# Redesigning a nanobody against the AbiEii toxin, swap by swap

The target is the nucleotidyltransferase AbiEii toxin of a type IV toxin-antitoxin system from Chryseobacterium.

Target sequence: MKGKFYSKQHYFEEYRIKELFAKLYLAESLLNEITLSNSDGKFTVFKENFIDEFYEAEGSNVADFTQLWSWFKPTAEWNIFTGDKGLKLGKEIFEIVDKWKQDQ

Starting nanobody, numbered sequentially along the chain: QVQLQESGGGLVQAGGSLRLSCAASGRTSSIHMTAWFRQTPGKEREFVAAIVYSQDILLYADSVKGRLTISRGNAKNTVSLQMNVLKPDDTAVYYCAARVMKRVTDYQYWGQGTQVTVSS

Co-folded model of the target and the binder:
Amino acid sequence: MKGKFYSKQHYFEEYRIKELFAKLYLAESLLNEITLSNSDGKFTVFKENFIDEFYEAEGSNVADFTQLWSWFKPTAEWNIFTGDKGLKLGKEIFEIVDKWKQDQ
Amino acid sequence: QVQLQESGGGLVQAGGSLRLSCAASGRTSSIHMTAWFRQTPGKEREFVAAIVYSQDILLYADSVKGRLTISRGNAKNTVSLQMNVLKPDDTAVYYCAARVMKRVTDYQYWGQGTQVTVSS
Repeated sequence: MKGKFYSKQHYFEEYRIKELFAKLYLAESLLNEITLSNSDGKFTVFKENFIDEFYEAEGSNVADFTQLWSWFKPTAEWNIFTGDKGLKLGKEIFEIVDKWKQDQ
Repeated sequence: QVQLQESGGGLVQAGGSLRLSCAASGRTSSIHMTAWFRQTPGKEREFVAAIVYSQDILLYADSVKGRLTISRGNAKNTVSLQMNVLKPDDTAVYYCAARVMKRVTDYQYWGQGTQVTVSS
């Protein structure tokens, strides 16, 4: 095995995984706030898919963040559905997950 | 079932401090995360801060970062919100909420709220 990572802890530190999860919890909170004033079917489907993907990743020893990476690209679903309210958080999440993606 | 009770609200001058407490009772071992929300009349409820127990993660809204601190309280099954450098804009009813289901995004249990009033 290439010895870039000797443990799960080293992998988590390298890719800032705990920080990413903290920001994803904030993303969930924002989606919940938007839901209070938004009953759009496309938004609801996106939110459900986000929740499924996020908690699958959180429950995995070696998570695949590709779908989250795709959603958080500047022109992609996160910014489309959250607009200005999600812009700063979306950039912060993308910074972390893009680093992970580029090393895959 | 989980019951939540907030305490520690009151009237304080701008620049002052308050400590809110949320006491949980009932089936408290099932709680996934505890959060504070606040609401002013005519506005939507706003997320303030949360503890995610399984990951020991603390979350803060940008509007309160650096001024408010969420922590476990002294008593078992309590969560505290230390509020410093209070501004009139922090005036609101503060609610404690608990989430027991990881994949259900809504908070299932809510306290009755505690009023915080910050005078200028």

All structures and binding outcomes here are computed predictions, and none has been measured.

## I57A

The nanobody's Ile57, in the CDR2 loop, rests against the target's Ala22. What happens when it shrinks to alanine?

The variant scores far below its parent, the best design so far, and has no reliable binding pose. Alanine is probably too short to fill the space over such a small target residue.

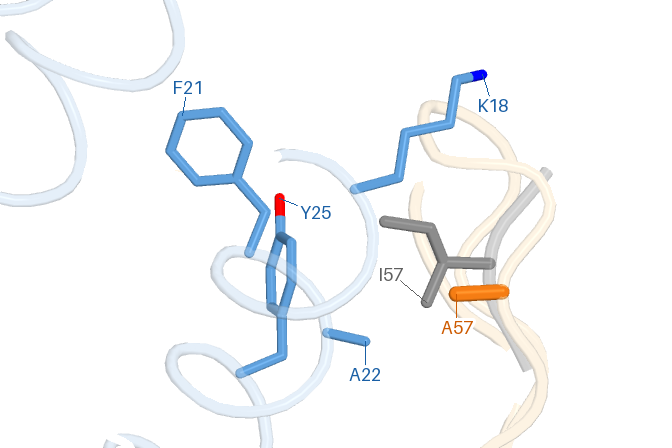
I57A near the target's Phe21, Ala22 and Tyr25, with the old side chain gray, the new one orange and target residues blue. In every panel, a dashed line is a polar contact in that particular model; the text goes by what most predictions agree on, which may be fewer bonds.

## I57V and R103Q

This step puts valine at the same spot over Ala22. It also swaps CDR3's Arg103, which forms salt bridges with the target's Asp52 and Glu56 and leans on its Tyr55, for glutamine. How does the pair fare?

It is predicted to bind much worse, and its placement is uncertain. Reduced nonpolar bulk, the lost positive charge or both could be responsible.

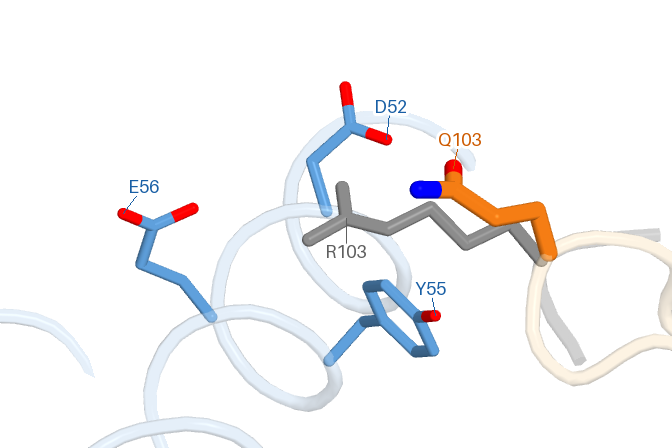
R103Q beside the target's Asp52, Tyr55 and Glu56.

## K102L and T105Q

In CDR3, Lys102 lies against the target's Tyr55 and pairs with its Glu58. Thr105 touches the target's Glu28 and Ile51 and hydrogen-bonds to its Asn32. What do leucine and glutamine do in their places?

The design scores below the parent. Leu102 keeps the Tyr55 contact, with a backbone hydrogen bond, but cannot form a salt bridge, and Gln105 merely rests on Asn32. Elsewhere, the nanobody's Gln55 gains the target's Phe21, while its Phe47 leaves Leu26. The lost polar links may outweigh the gains.

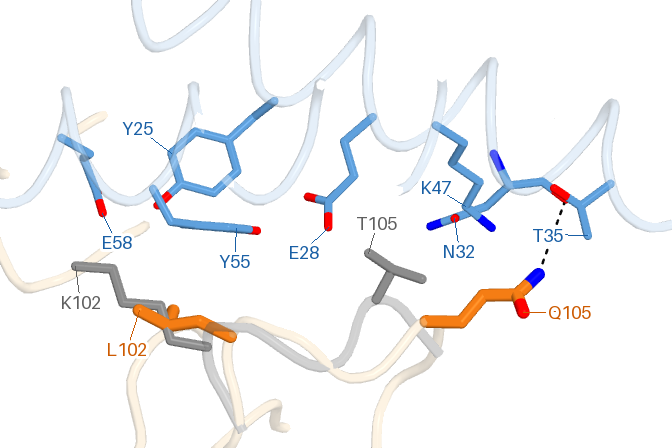
T105Q and K102L with the target's Glu28, Asn32, Tyr55 and Glu58.

## M33V

CDR1's Met33 presses against the target's Tyr25. How does valine, also nonpolar, compare?

Predicted binding is far worse, and no dependable pose emerges. Methionine's long, flexible chain probably reaches the ring in a way that short, branched valine cannot.

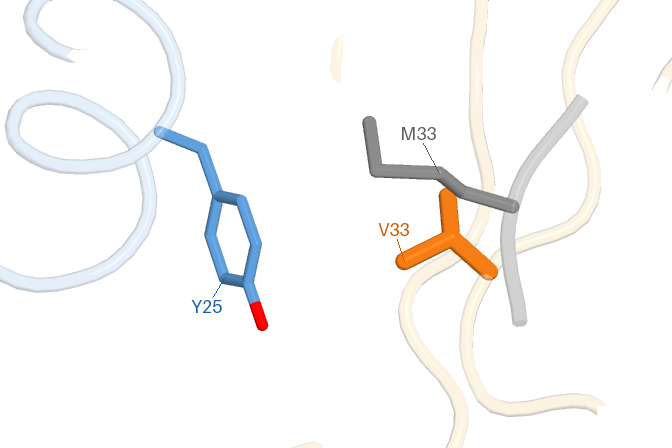
M33V next to the target's Tyr25.

## I57W and K102P

Ile57, over the target's Ala22, becomes tryptophan, while Lys102, the partner of its Tyr55 and Glu58, becomes proline. What follows from adding these rings?

The score falls far below the parent's, with no trustworthy pose. Tryptophan may crowd the surface, and proline both removes a charge and constrains the loop, but their effects cannot be separated.

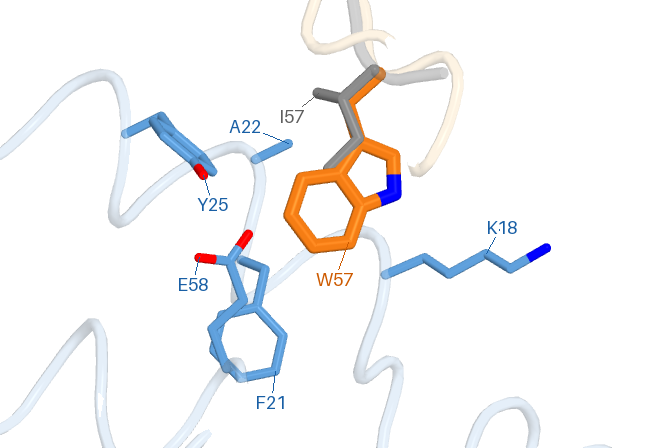
I57W near the target's Phe21, Ala22 and Tyr25.

## R99F and R103E

CDR3's Arg99 forms a salt bridge with the target's Glu28 and a hydrogen bond with its Tyr55. It becomes phenylalanine, and Arg103, beside the target's Asp52 and Glu56, becomes glutamate. How does the target respond?

The variant is predicted to bind far worse and cannot be placed reliably. Stripping positive charges and adding a negative one plausibly turns attraction to this acidic surface into repulsion.

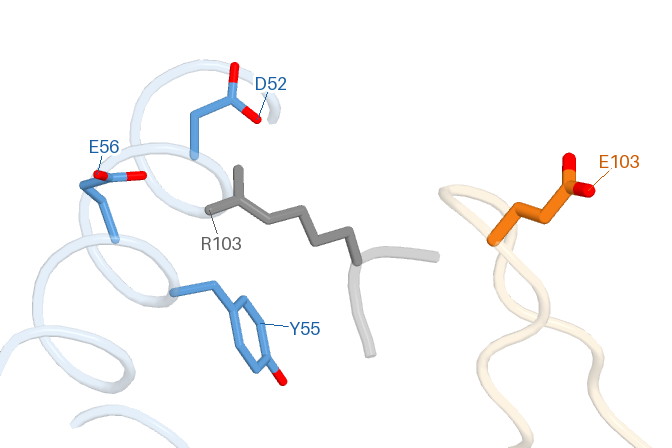
R103E by the target's Asp52, Tyr55 and Glu56, with the variant overlaid on the earlier design's pose.

## V52M and I57M

CDR2's Val52 touches the target's Tyr25, and Ile57 covers its Ala22. What if both become methionine?

This design scores far below the parent, leaving its pose unresolved. Both positions stay nonpolar, so shape may matter here: compact, branched side chains could fit better than flexible ones.

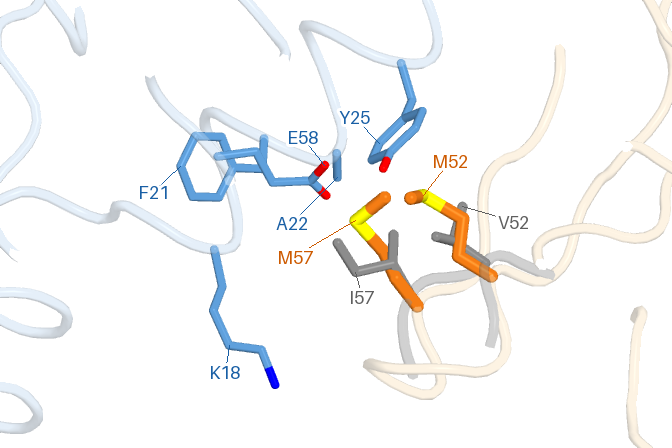
I57M and V52M near the target's Phe21, Ala22 and Tyr25, superimposed on the earlier design's pose.

## Q55L and R103Y

CDR2's Gln55 makes a backbone hydrogen bond with the target's Lys18. It becomes leucine, and tyrosine replaces Arg103, the partner of the target's Asp52, Glu56 and Tyr55. Where does that leave the design?

It scores about level with the parent, which stays in place. Leu55 keeps the backbone bond and adds contact with the target's Phe21. Tyr103 still lies on Tyr55 but has no salt bridges, and Thr105 loses its backbone bond to the target's Asn32. New packing may offset these losses.

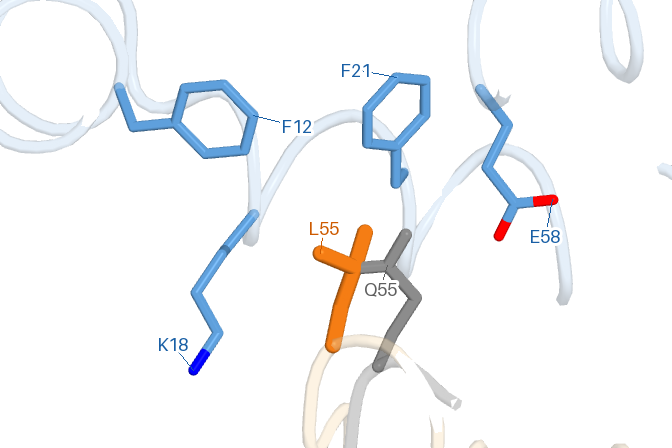
Q55L among the target's Phe12, Lys18 and Phe21.

## R99M and R103Y

Tyrosine again replaces Arg103 near the target's Asp52, while methionine replaces Arg99, which links to its Glu28 and Tyr55. How does this pairing do?

It is predicted to bind much worse, with no credible pose. Since Tyr103 was tolerated alongside Leu55, suspicion falls on losing Arg99, or on losing both charges together.

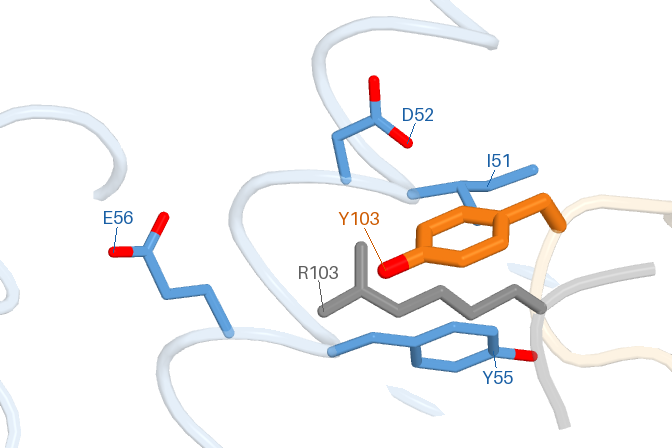
R103Y beside the target's Ile51, Asp52, Tyr55 and Glu56.

## K102L and T105N

Lys102, by the target's Tyr55 and Glu58, again becomes leucine. Thr105, which meets its Glu28, Asn32 and Ile51, becomes asparagine. What is the effect?

Predicted binding is worse. Leu102 holds on to Tyr55 without the Glu58 salt bridge, and Asn105 only grazes Ile51. Being polar apparently does not ensure that a side chain inherits its predecessor's hydrogen bonds.

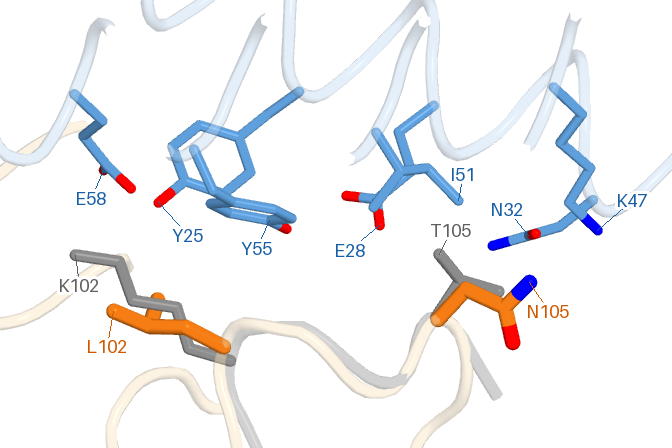
T105N and K102L with the target's Asn32, Ile51, Tyr55 and Glu58.

## Q55N and L59E

Gln55, backbone-bonded to the target's Lys18, shortens to asparagine. CDR2's Leu59, nestled against the target's Ala22, Tyr25 and Leu26, becomes glutamate. What comes of this?

The variant scores far below the parent and finds no convincing pose. Burying a charge on a nonpolar patch is the likelier cause, though neither swap is tested alone.

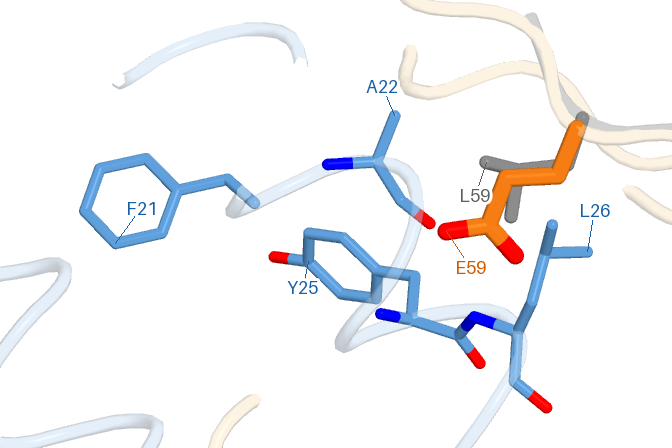
L59E near the target's Ala22, Tyr25 and Leu26, laid onto the earlier design's pose.

## R99G and T105N

Arg99 and Thr105 both contact the target's Glu28, and they hydrogen-bond to its Tyr55 and Asn32, respectively. How do glycine and asparagine compare?

The pair is predicted to bind far worse, and the pose is uncertain. Glycine removes the charged side chain entirely and may loosen the loop, while asparagine could add to the cost.

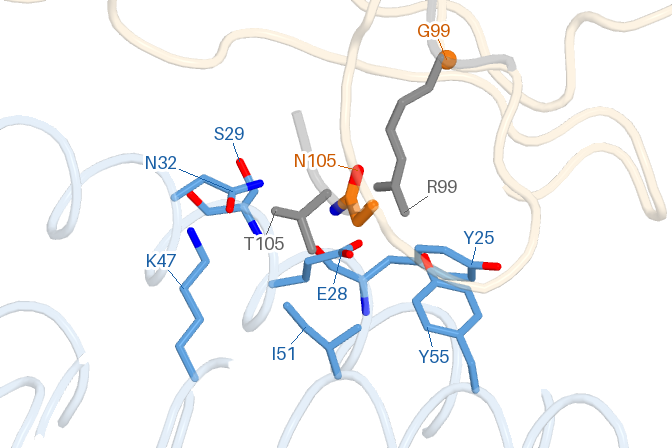
T105N and R99G near the target's Glu28, Asn32 and Tyr55, overlaid on the earlier design's pose.

## R103S and T105N

Serine replaces Arg103 opposite the target's Asp52, Glu56 and Tyr55, and asparagine replaces Thr105 by its Asn32. What do these small polar residues bring?

They score below the parent, with no reliable pose to inspect. Serine has neither arginine's reach nor its charge, although Asn105 may share the blame.

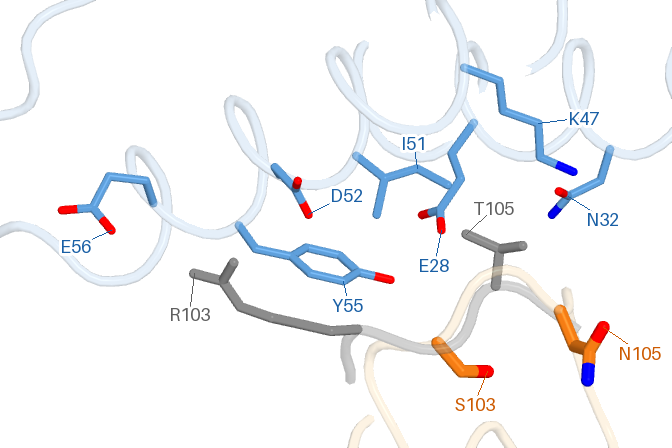
T105N and R103S with the target's Asn32, Asp52, Tyr55 and Glu56.

## R99N and R103N

Arg99 pairs with the target's Glu28, and Arg103 with its Asp52 and Glu56. What if both become asparagine?

The design is predicted to bind worse and lacks a dependable pose. Neutral amides presumably replace salt bridges poorly, though it is unclear why the drop is smaller than in the earlier steps that changed both arginines.

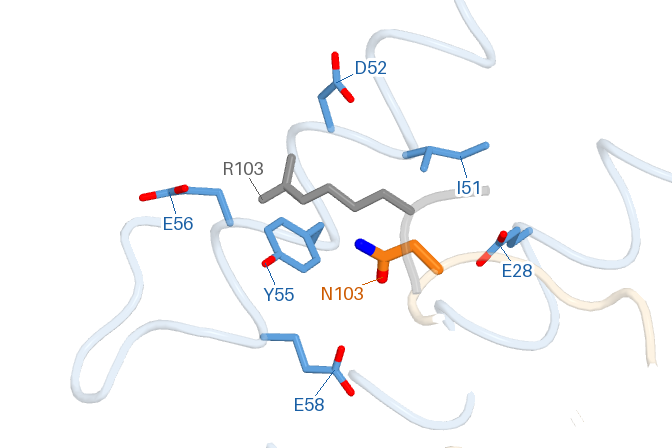
R103N near the target's Asp52, Tyr55 and Glu56.

## T105Y

Thr105 touches the target's Glu28 and Ile51 and hydrogen-bonds to its Asn32. What does tyrosine do here?

It scores above the parent, and this design becomes the new parent. Tyr105 spreads across the target's Glu28, Ser29 and Asn32 and hydrogen-bonds to Ser29. The nanobody's His32 also gains contact with the target's Tyr25, although Phe47 loses Leu26 and Arg103 loses Glu56. A broad ring with a polar tip seems to suit this stretch of helix.

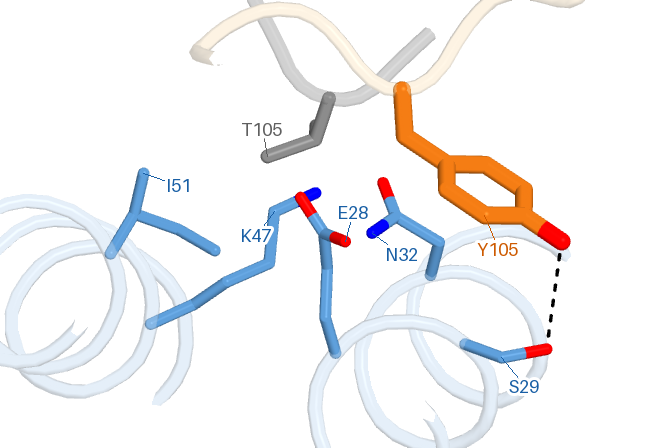
T105Y against the target's Glu28, Ser29 and Asn32.

## H32F and R103K

In this parent, CDR1's His32 touches and hydrogen-bonds to the target's Tyr25, while Arg103 pairs with its Asp52 and rests on its Tyr55. How do phenylalanine and lysine fare?

Together they are predicted to bind better, and both carry forward. Phe32 meets Tyr25 without a hydrogen bond. Lys103 retains Asp52 and Tyr55 and adds the target's Ile51, while Lys102 loses a backbone bond to Tyr55. Extra nonpolar packing with the charge preserved may explain the gain, but this step cannot divide the credit.

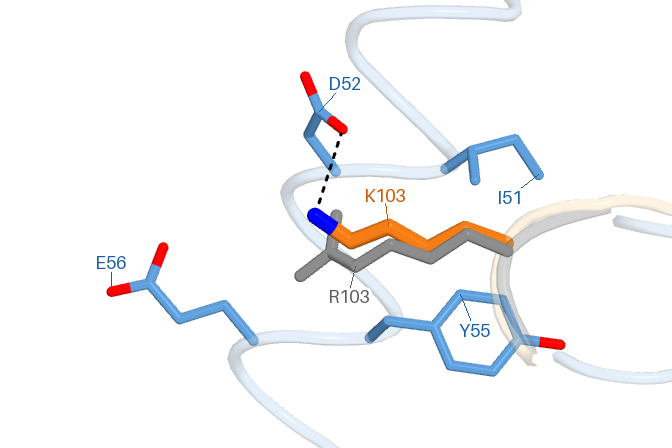
R103K with the target's Ile51, Asp52 and Tyr55.

## R99T

Arg99 still forms its salt bridge with the target's Glu28 and its hydrogen bond with Tyr55. What happens with threonine as the only swap?

The score drops far below the parent's, and no reliable pose remains. This isolates position 99, where arginine's combination of length and positive charge appears hard to replace.

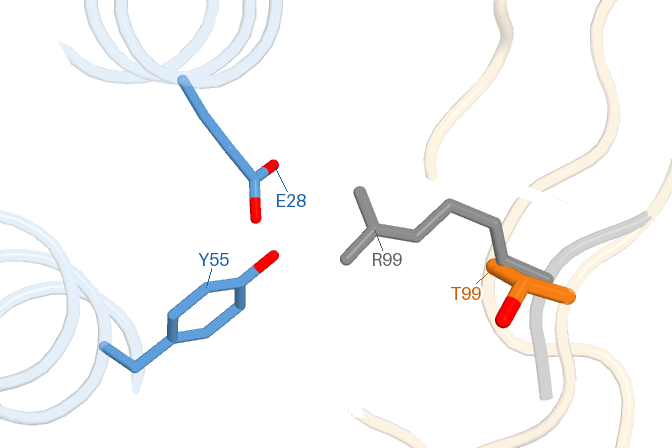
R99T near the target's Glu28 and Tyr55, superimposed on the earlier design's pose.

## S54D and M101Q

CDR2's Ser54 only brushes the target's Glu58, and CDR3's Met101 has no steady contact with the target. What do aspartate and glutamine change?

The variant is predicted to bind better and becomes the parent. Asp54 sits near the like-charged Glu58, which would normally be unfavorable, and Gln101 makes no lasting contact either. The contacts do not explain this gain.

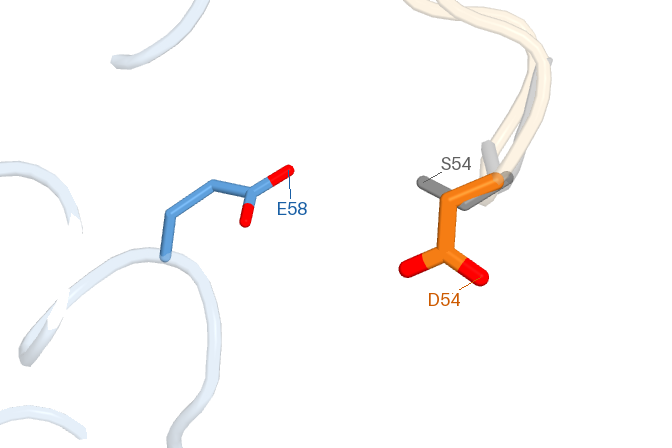
S54D beside the target's Glu58.

## F32H

The nanobody's Phe32 now just skims the target's Tyr25 and Tyr55. What if it returns to histidine?

The reversal scores below the parent, so phenylalanine stays. His32 both packs and hydrogen-bonds with Tyr25, so contacts alone would suggest the opposite result. Phenylalanine may shape the loop better or cost less to remove from water.

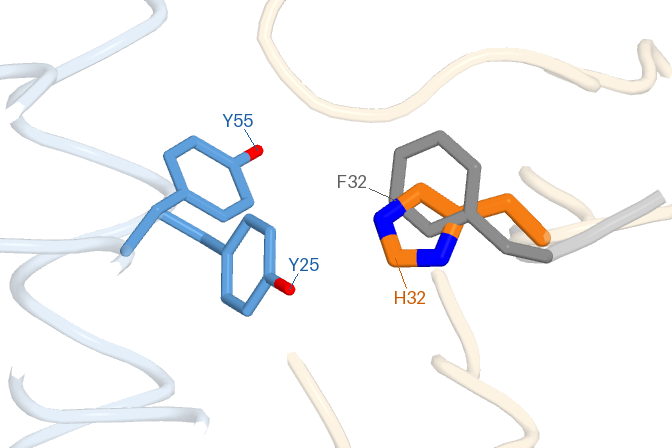
F32H near the target's Tyr25 and Tyr55.

## The final design and what this target wants

The best design carries H32F, S54D, M101Q, R103K and T105Y. It scores far above the starting nanobody and has a confidently predicted interface.

Final sequence: QVQLQESGGGLVQAGGSLRLSCAASGRTSSIFMTAWFRQTPGKEREFVAAIVYDQDILLYADSVKGRLTISRGNAKNTVSLQMNVLKPDDTAVYYCAARVQKKVYDYQYWGQGTQVTVSS

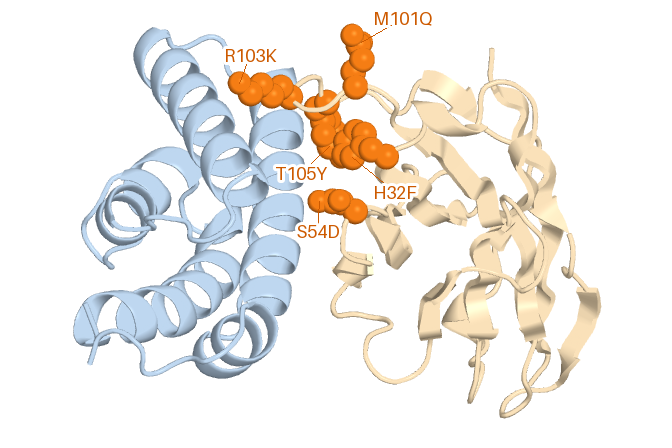
The final complex, with the target pale blue, the nanobody pale orange and side chains that differ from the start as orange spheres.

The predictions favor nonpolar cover for the target's Phe21, Ala22, Tyr25 and Leu26, supplied by the nanobody's Met33, Phe47, Val52, Ile57 and Leu59. Shortening Met33 or Ile57 is costly even as a single swap. Designs with other shapes at 52 and 57, or a charge at 59, also score poorly, though only paired swaps test them.

Toward the target's acidic residues, the predictions favor long, positive side chains around its Tyr55: Arg99 for Glu28, Lys102 for Glu58 and Lys103 for Asp52. Every design lacking Arg99 or Lys102 scores lower, while position 103 is more flexible. In the framework, Asp62 pairs with the target's Lys88.

Tyrosine is favored at nanobody position 105, over the target's Glu28, Ser29 and Asn32, and phenylalanine beats histidine at position 32. Asp54 and Gln101 help as a pair, for reasons that remain unclear. Above all, the predictions argue against thinning the nonpolar patch or stripping positive charge from CDR3.